# Minibinder variants against a Shewanella DUF6916 protein

The target was a DUF6916 domain-containing protein from Shewanella.

Target sequence: MKPFTFENIKSLVGEQFVIKDQLGNQLPVSLTHITESKRESTTSFSAIFEFVAGGLLEDGGYYVEHPKIEKSYLCLSLNSSTEFEILVSSLKA

Starting binder sequence: SKRELKRIFKKLLVQLRFYEDNFSSPEEARARIGDILFSKPYSKEYVELIYKAVDEFIEKGGGSVEDVIEFLEELKKELLGDDDDDN

Co-folded model of the target and the binder:
């Protein structure tokens, strides 16, 4: 399994991921968009997921899973009741 | 609009508090703030106002990452008028 990076997940657009909270609740989500940004001091990417609104999803940390990707604890920030973003940044030097 | 401004601050604060212990310096927090503000086509007026204010705070010896986060909370109150923005 590979780390959660732009290069490793850009080919997974359209595929289903699972997010899990610390209580073990699971929510299937679909990766719909990914955008990379390179700034002077950082490289970052924004991954956009869609999900069916059926329960309360809040901003915060969740485990993110896919069969090809290492389980990762990432920050989710809601865009709407059916969409969230994960923004990953890496400092350059 | 206030709805856009509220969304910007919500995204800033949730991410900064999530990564708070991972930042080595307030400059790293500023870099993350920039990544957030420039990752979407937010209003240029809001982006410039927020980023400039943070940059000035850090230049004046803003101290710790926690100080940057507290500054953002105070800036949010100033810009949104402190109406019903405590949840």
């Amino acid at each position: 399994m590979k780390p959660f990076t732009f290069e490793n997940i850009k080919s997974l657009v359209g595929e289903q991921f699972v997010i899990k909270d610390q209580l073990g609740n699971q929510l299937p989500v679909s990766l719909t968009h990914i955008t990379e940004s390179k700034r002077e001091s950082t490289t970052s990417f924004s991954a956009i997921f869609e999900f069916v609104a059926g329960g309360l999803l809040e901003d915060g940390g969740y485990y993110v899973e896919h069969p090809k990707i290492e389980k990762s604890y990432l920050c989710l920030s809601l865009n709407s009741s059916t969409e969230f973003e994960i923004l990953v940044s890496s400092l350059k030097a | 609009s206030k709805r856009e401004l509220k969304r910007i601050f919500k995204k800033l604060l949730v991410q900064l508090r999530f990564y708070e212990d991972n930042f080595s310096s307030p400059e790293e927090a500023r870099a993350r703030i920039g990544d957030i503000l420039f990752s979407k086509p937010y209003s240029k007026e809001y982006v410039e106002l927020i980023y400039k204010a943070v940059d000035e705070f850090i230049e004046k010896g803003g101290g710790s990452v926690e100080d940057v986060i507290e500054f953002l909370e105070e800036l949010k109150k100033e810009l949104l008028g402190d109406d019903d923005d405590d949840n």

All structures and binding effects described here were computed, and none was measured.

## Variant 1: K40->R

Binder K40, in the loop after helix 2, formed a salt bridge with target E85 in the starting design. With arginine there, the design was predicted to bind better, and it became the baseline. R40 lay against target N79 and paired with E83, while binder S39 gained a hydrogen bond to E85. The broad guanidinium group probably suited this spread of polar side chains better than lysine's single amine.

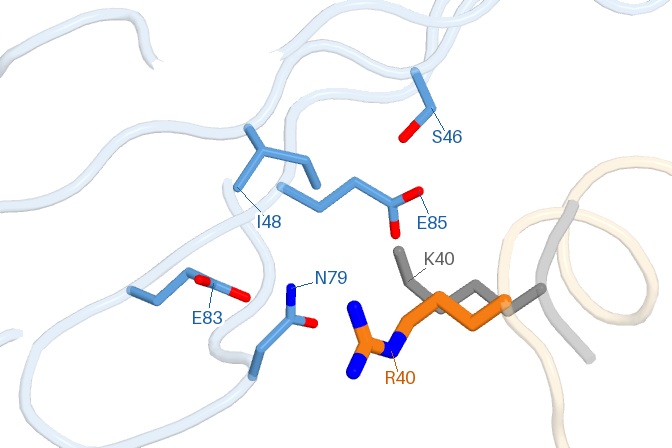
K40->R near target N79, E83 and E85, with the old side chain in gray, the new one in orange and target residues in blue. Each close-up shows one of several predicted models, with close polar atoms joined by dashes; the discussion ignores those that don't recur across predictions.

## Variant 2: K10->R and R32->L

In binder helix 1, K10 made a salt bridge with target D59, and in helix 2, R32 hydrogen-bonded to the backbone of target L87. The modelled interaction got stronger, so both edits joined the baseline. R10 kept the salt bridge and added a hydrogen bond to the backbone of target L78, whereas L32 only grazed L87 and S89. Arginine's extra hydrogen-bond donors may have helped, but neither edit could be credited alone.

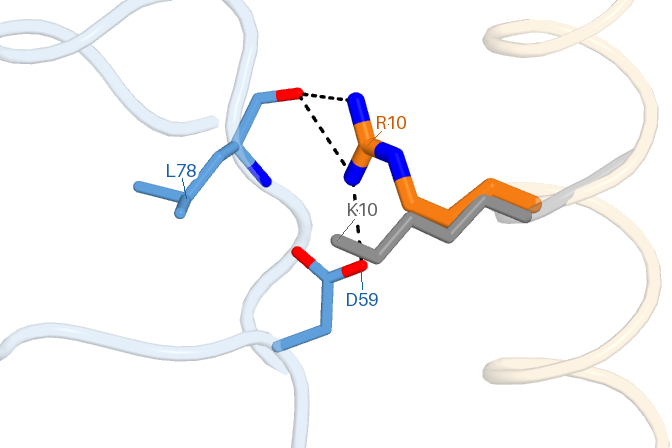
K10->R with target D59 and L78.

## Variant 3: D35->E

D35, on binder helix 2, formed a salt bridge with target R39, hydrogen-bonded to T42 and S89, and sat against S44. The glutamate variant was expected to be a much weaker binder. E35 still reached T42 and S44 but lost R39 and S89. Although the charge was the same, the extra methylene probably carried the carboxylate out of position.

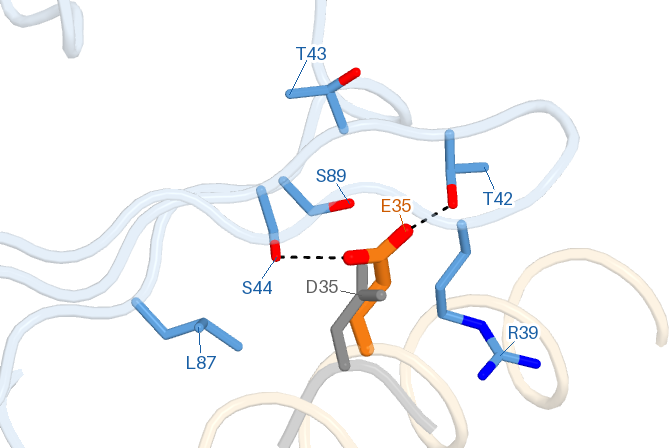
D35->E among target R39, T42, S44 and S89.

## Variant 4: K11->T

From helix 1, binder K11 hydrogen-bonded to target N79 and to the side chain and backbone of S77, and made a salt bridge with E85. Threonine left the design far less likely to bind, by the model. T11 merely brushed S77, and binder R10, V14 and S39 each lost a contact. Binder R40 picked up a salt bridge to E85, but this apparently could not replace a long, charged side chain tying several target residues together.

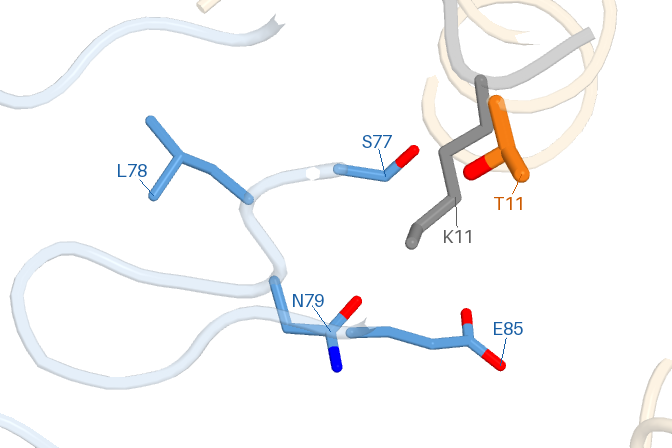
K11->T with target S77, N79 and E85.

## Variant 5: Q15->G and F38->Y

Binder Q15 in helix 1 rested on target C75, and F38 in helix 2 lightly touched target R39. Together, the edits were predicted to make binding much worse. Y38 made fuller contact with R39, while G15 hardly reached C75. Glycine removes a side chain and tends to destabilize helices, making it a plausible cause, though its effect was not separated from the tyrosine's.

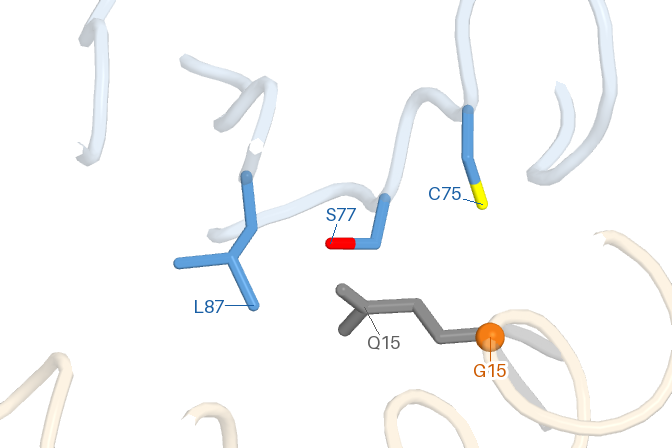
Q15->G near target C75, S77 and L87.

## Variant 6: R40->Q

In the current baseline, the binder's loop residue R40 leaned on target E85. Predicted binding was about the same with glutamine, and arginine was kept. Q40 hydrogen-bonded to target N79 and E85. A positive charge thus seemed dispensable here, provided a branched polar tip could engage these residues.

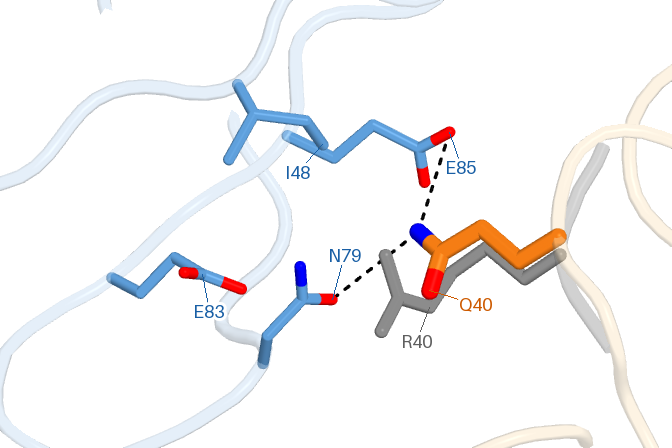
R40->Q with target N79, E83 and E85.

## Variant 7: R10->W

Binder R10 linked helix 1 to the target through a salt bridge with D59 and a hydrogen bond to the L78 backbone. The modelled interaction became much weaker with tryptophan. W10 still touched D59 and hydrogen-bonded to it, but the charge pairing and the backbone bond were gone. Binder Y19 also replaced V14 against target C75. A neutral, rigid ring was probably a poor substitute for a flexible cation beside this aspartate.

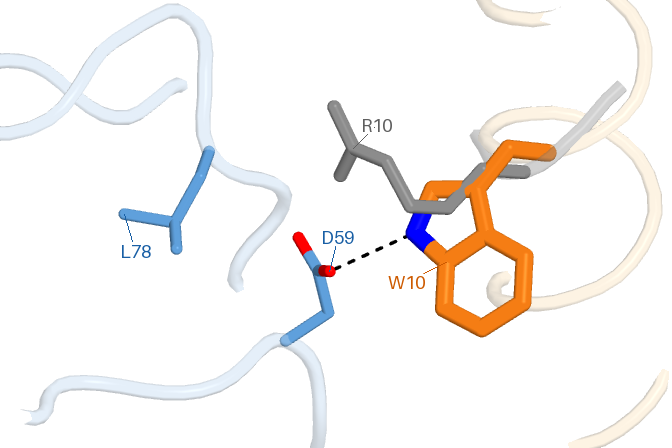
R10->W beside target D59 and L78.

## Variant 8: R40->V

This edit put valine in place of binder R40, the loop residue lying against target E85. The design was expected to be a weaker binder. V40 made only marginal contact with E85. Unlike arginine and glutamine, valine is short and has no side-chain hydrogen-bonding groups, which likely left this polar patch without a partner.

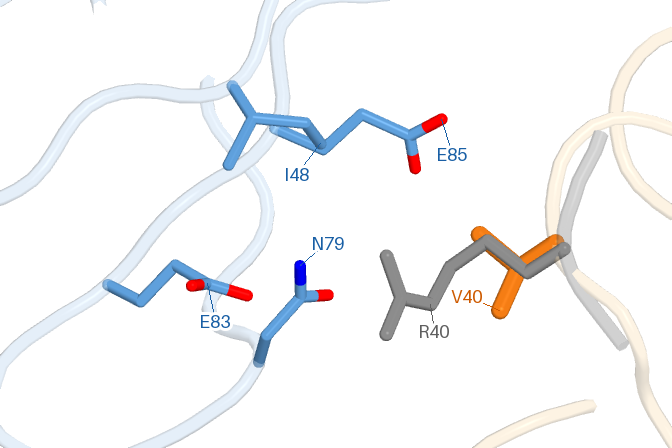
V40 in the R40->V edit, near target N79, E83 and E85.

## Variant 9: F18->W

F18, on binder helix 1, covered target G61, Y73, L74 and C75. Tryptophan made the design more likely to bind, by the model, and was carried into the baseline. W18 touched the same residues. Nearby, binder Y19 gained hydrogen bonds to the backbone of target L87 and S89, and binder F23 met S89. The larger ring may have filled the space over the glycine more completely and settled its neighbors against the target's strands.

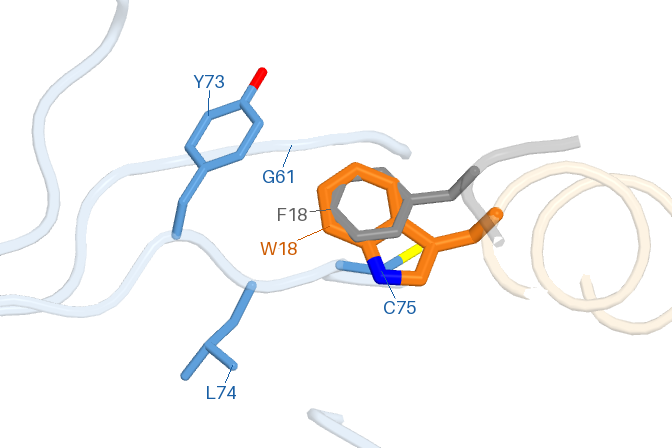
F18->W over target G61, Y73, L74 and C75.

## Variant 10: W18->F and I36->V

Binder W18 occupied the patch around target G61 and Y73, while I36 in helix 2 rested on target L87. This variant was predicted to bind far worse. Both smaller residues kept their partners, but binder Y19 lost its backbone hydrogen bonds and binder R7 left target N79. Undoing the tryptophan edit presumably explained part of the drop. Its size hinted that trimming the hydrophobic contact with L87 also mattered, although I36->V was not tried alone on this baseline.

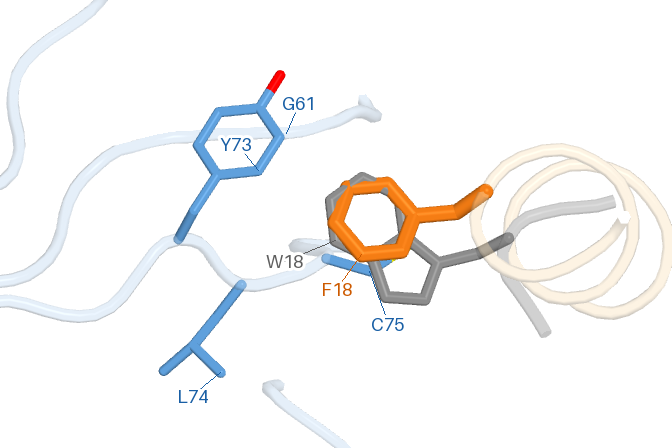
W18->F over target G61, Y73, L74 and C75.

## Variant 11: K11->L

Leucine replaced binder K11, the helix 1 partner of target S77, N79 and E85. The result was expected to be a far weaker binder. L11 only skimmed S77 and E85, and a new hydrogen bond from binder Q15 to S77 did not make up for it. Leucine fits helices well, so the likelier problem was the missing amine, with its charge and hydrogen bonds.

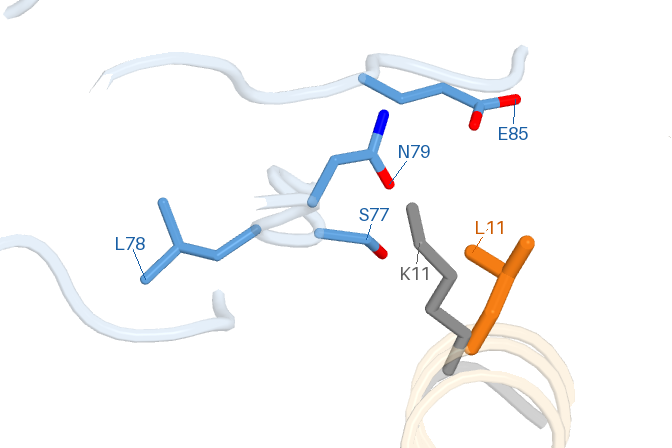
K11->L with target S77, N79 and E85.

## Variant 12: W18->F and D35->N

Binder W18 lay over target G61, Y73, L74 and C75, and binder D35 joined target R39, T42, S44 and S89. With both edited, the modelled interaction got weaker. N35 kept the hydrogen bonds to T42 and S89 but lost the salt bridge. F18 retained its patch, while binder Y19 again lost its backbone bonds. Since phenylalanine had already fared worse than tryptophan, any cost of neutralizing position 35 remained uncertain.

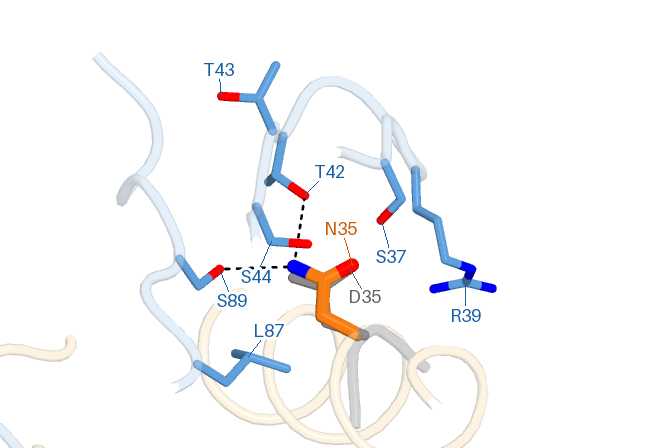
D35->N among target R39, T42, S44 and S89.

## Variant 13: L32->F

L32, on binder helix 2, made only glancing contact with target S89. By the model, the phenylalanine variant was much less likely to bind. F32 pressed against target L87 and S89, but on helix 1, binder R7 lost target N79 and V14 lost D59 and C75. The bulky ring may have shifted how the helices sat on the target, trading contacts elsewhere for local ones.

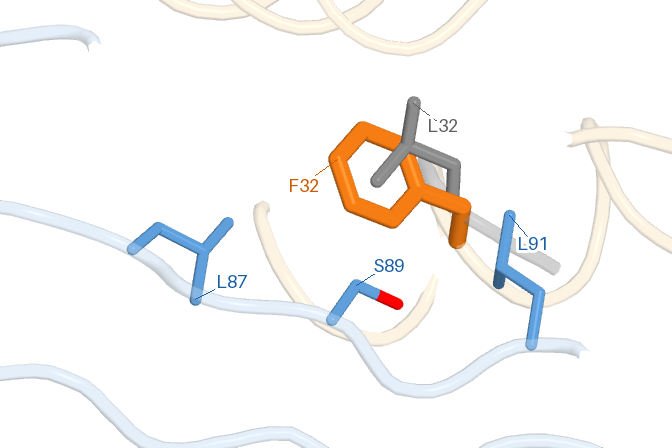
L32->F near target L87, S89 and L91.

## Variant 14: Y51->L

Y51 reached from binder helix 3 to hydrogen-bond with target R39. Leucine left predicted binding essentially unchanged, and the baseline kept tyrosine. L51 had no lasting contact with the target, and binder R30 came near the similarly charged R39. The tyrosine's hydrogen bond seemed to contribute little, perhaps because binder D35 already paired with that arginine.

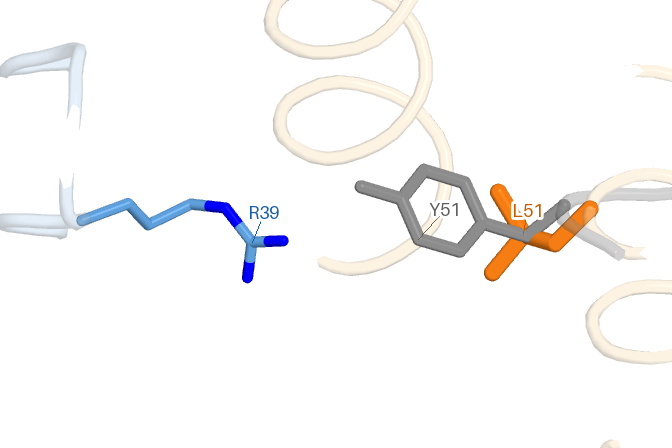
Y51->L near target R39.

## Variant 15: F23->Y

In the loop between the binder's first two helices, F23 nestled against target T42, S89, S90 and L91. Tyrosine was predicted to bind worse. Y23 gained hydrogen bonds to the S89 side chain and the backbone of S89 and S90, but no longer rested on T42 or S90. Binder D35 also sat less snugly against T42. Accommodating the hydroxyl may have cost more in fit than the new bonds returned.

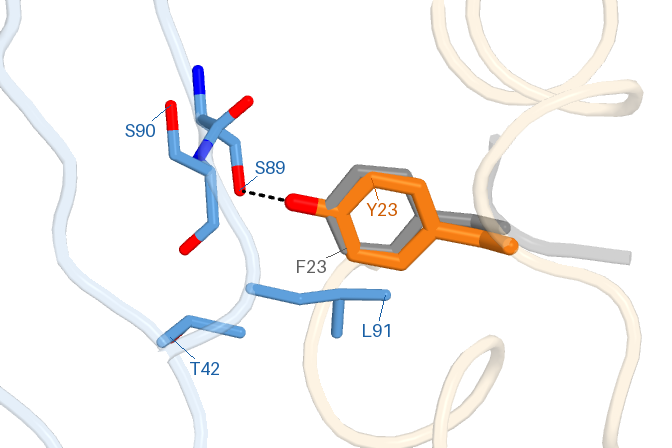
F23->Y with target T42, S89, S90 and L91.

## Variant 16: D35->P

Proline replaced binder D35, the helix 2 residue bonded to target R39, T42 and S89. The modelled interaction weakened sharply. P35 touched R39, T42 and S44 without any of the polar bonds, and binder F23 lost S89 and S90. Besides lacking the carboxylate, proline has no backbone NH and may have distorted the helix.

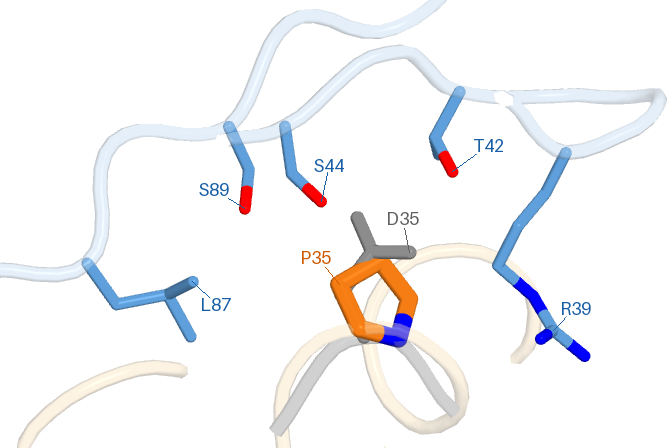
D35->P among target R39, T42, S44 and S89.

## Variant 17: R7->L and Q15->N

On binder helix 1, R7 lay against target N79, and Q15 now only brushed C75, S77 and L87. The edited design was expected to be a much weaker binder. L7 left N79 and just grazed target L78, N15 kept the same faint contacts, and binder F23 lost S89 and S90. These changes did not clearly explain so large a drop. Losing a charge and introducing a poorer helix former could each have contributed.

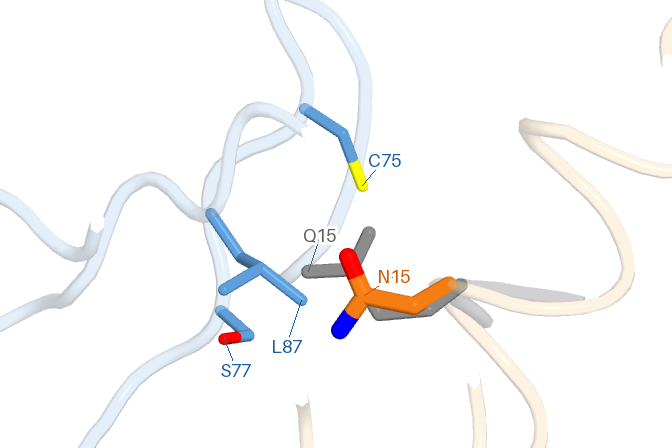
Q15->N near target C75, S77 and L87.

## Variant 18: K11->H

Histidine was placed at binder position 11, where lysine connected target S77, N79 and E85. This design was predicted to bind much worse. H11 stayed against S77 and hydrogen-bonded to it, but lost N79, E85 and the bond to the S77 backbone. Shorter than lysine and mostly uncharged at neutral pH, histidine probably could not span the site, much like threonine and leucine.

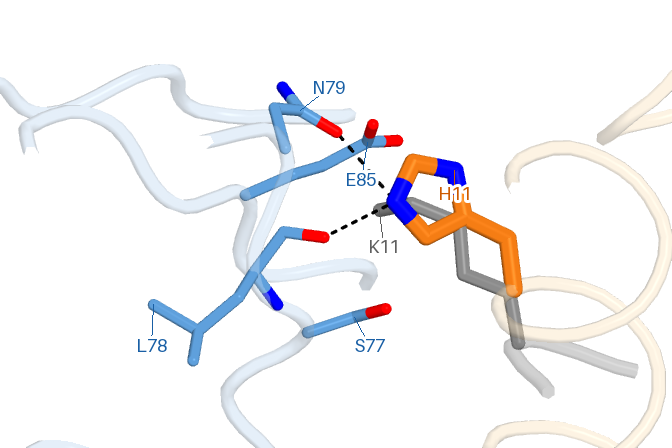
K11->H with target S77, N79 and E85.

## The resulting design and what the target favors

The best design was variant 9, carrying K10->R, F18->W, R32->L and K40->R. It was predicted to bind far better than the starting design, with a confidently modelled interface.

Final binder sequence: SKRELKRIFRKLLVQLRWYEDNFSSPEEARALIGDILFSRPYSKEYVELIYKAVDEFIEKGGGSVEDVIEFLEELKKELLGDDDDDN

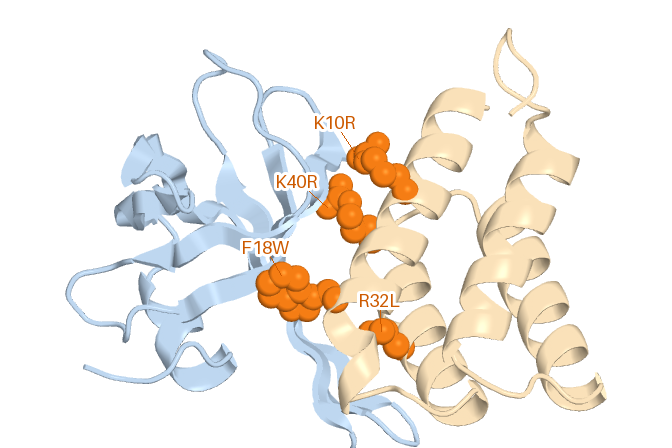
The final complex, with the target in pale blue, the binder in pale orange and side chains that differ from the start as orange spheres.

The predictions favored precisely placed charges on both helices. Binder position 11 called for lysine, reaching target S77, N79 and E85, and position 10 for a long cation beside target D59. Position 35 favored aspartate, whose short carboxylate fitted among target R39, T42 and S89. At position 40, arginine or glutamine suited the polar patch around target N79 and E85, while the hydrogen bond from binder Y51 appeared optional.

For ring contacts, the model preferred tryptophan at binder position 18, over target G61, Y73, L74 and C75, and phenylalanine at 23, against target T42 and S89 to L91. Keeping binder R7, Q15 and I36 looked prudent, though each was edited only alongside another residue.

The predictions argued against shorter or neutral residues at binder position 11, glutamate or proline at 35, tryptophan at 10, valine at 40, phenylalanine at 32 and tyrosine at 23. The last two added local contacts yet lowered predicted binding, so a new contact was best judged by what happened to the rest of the interface.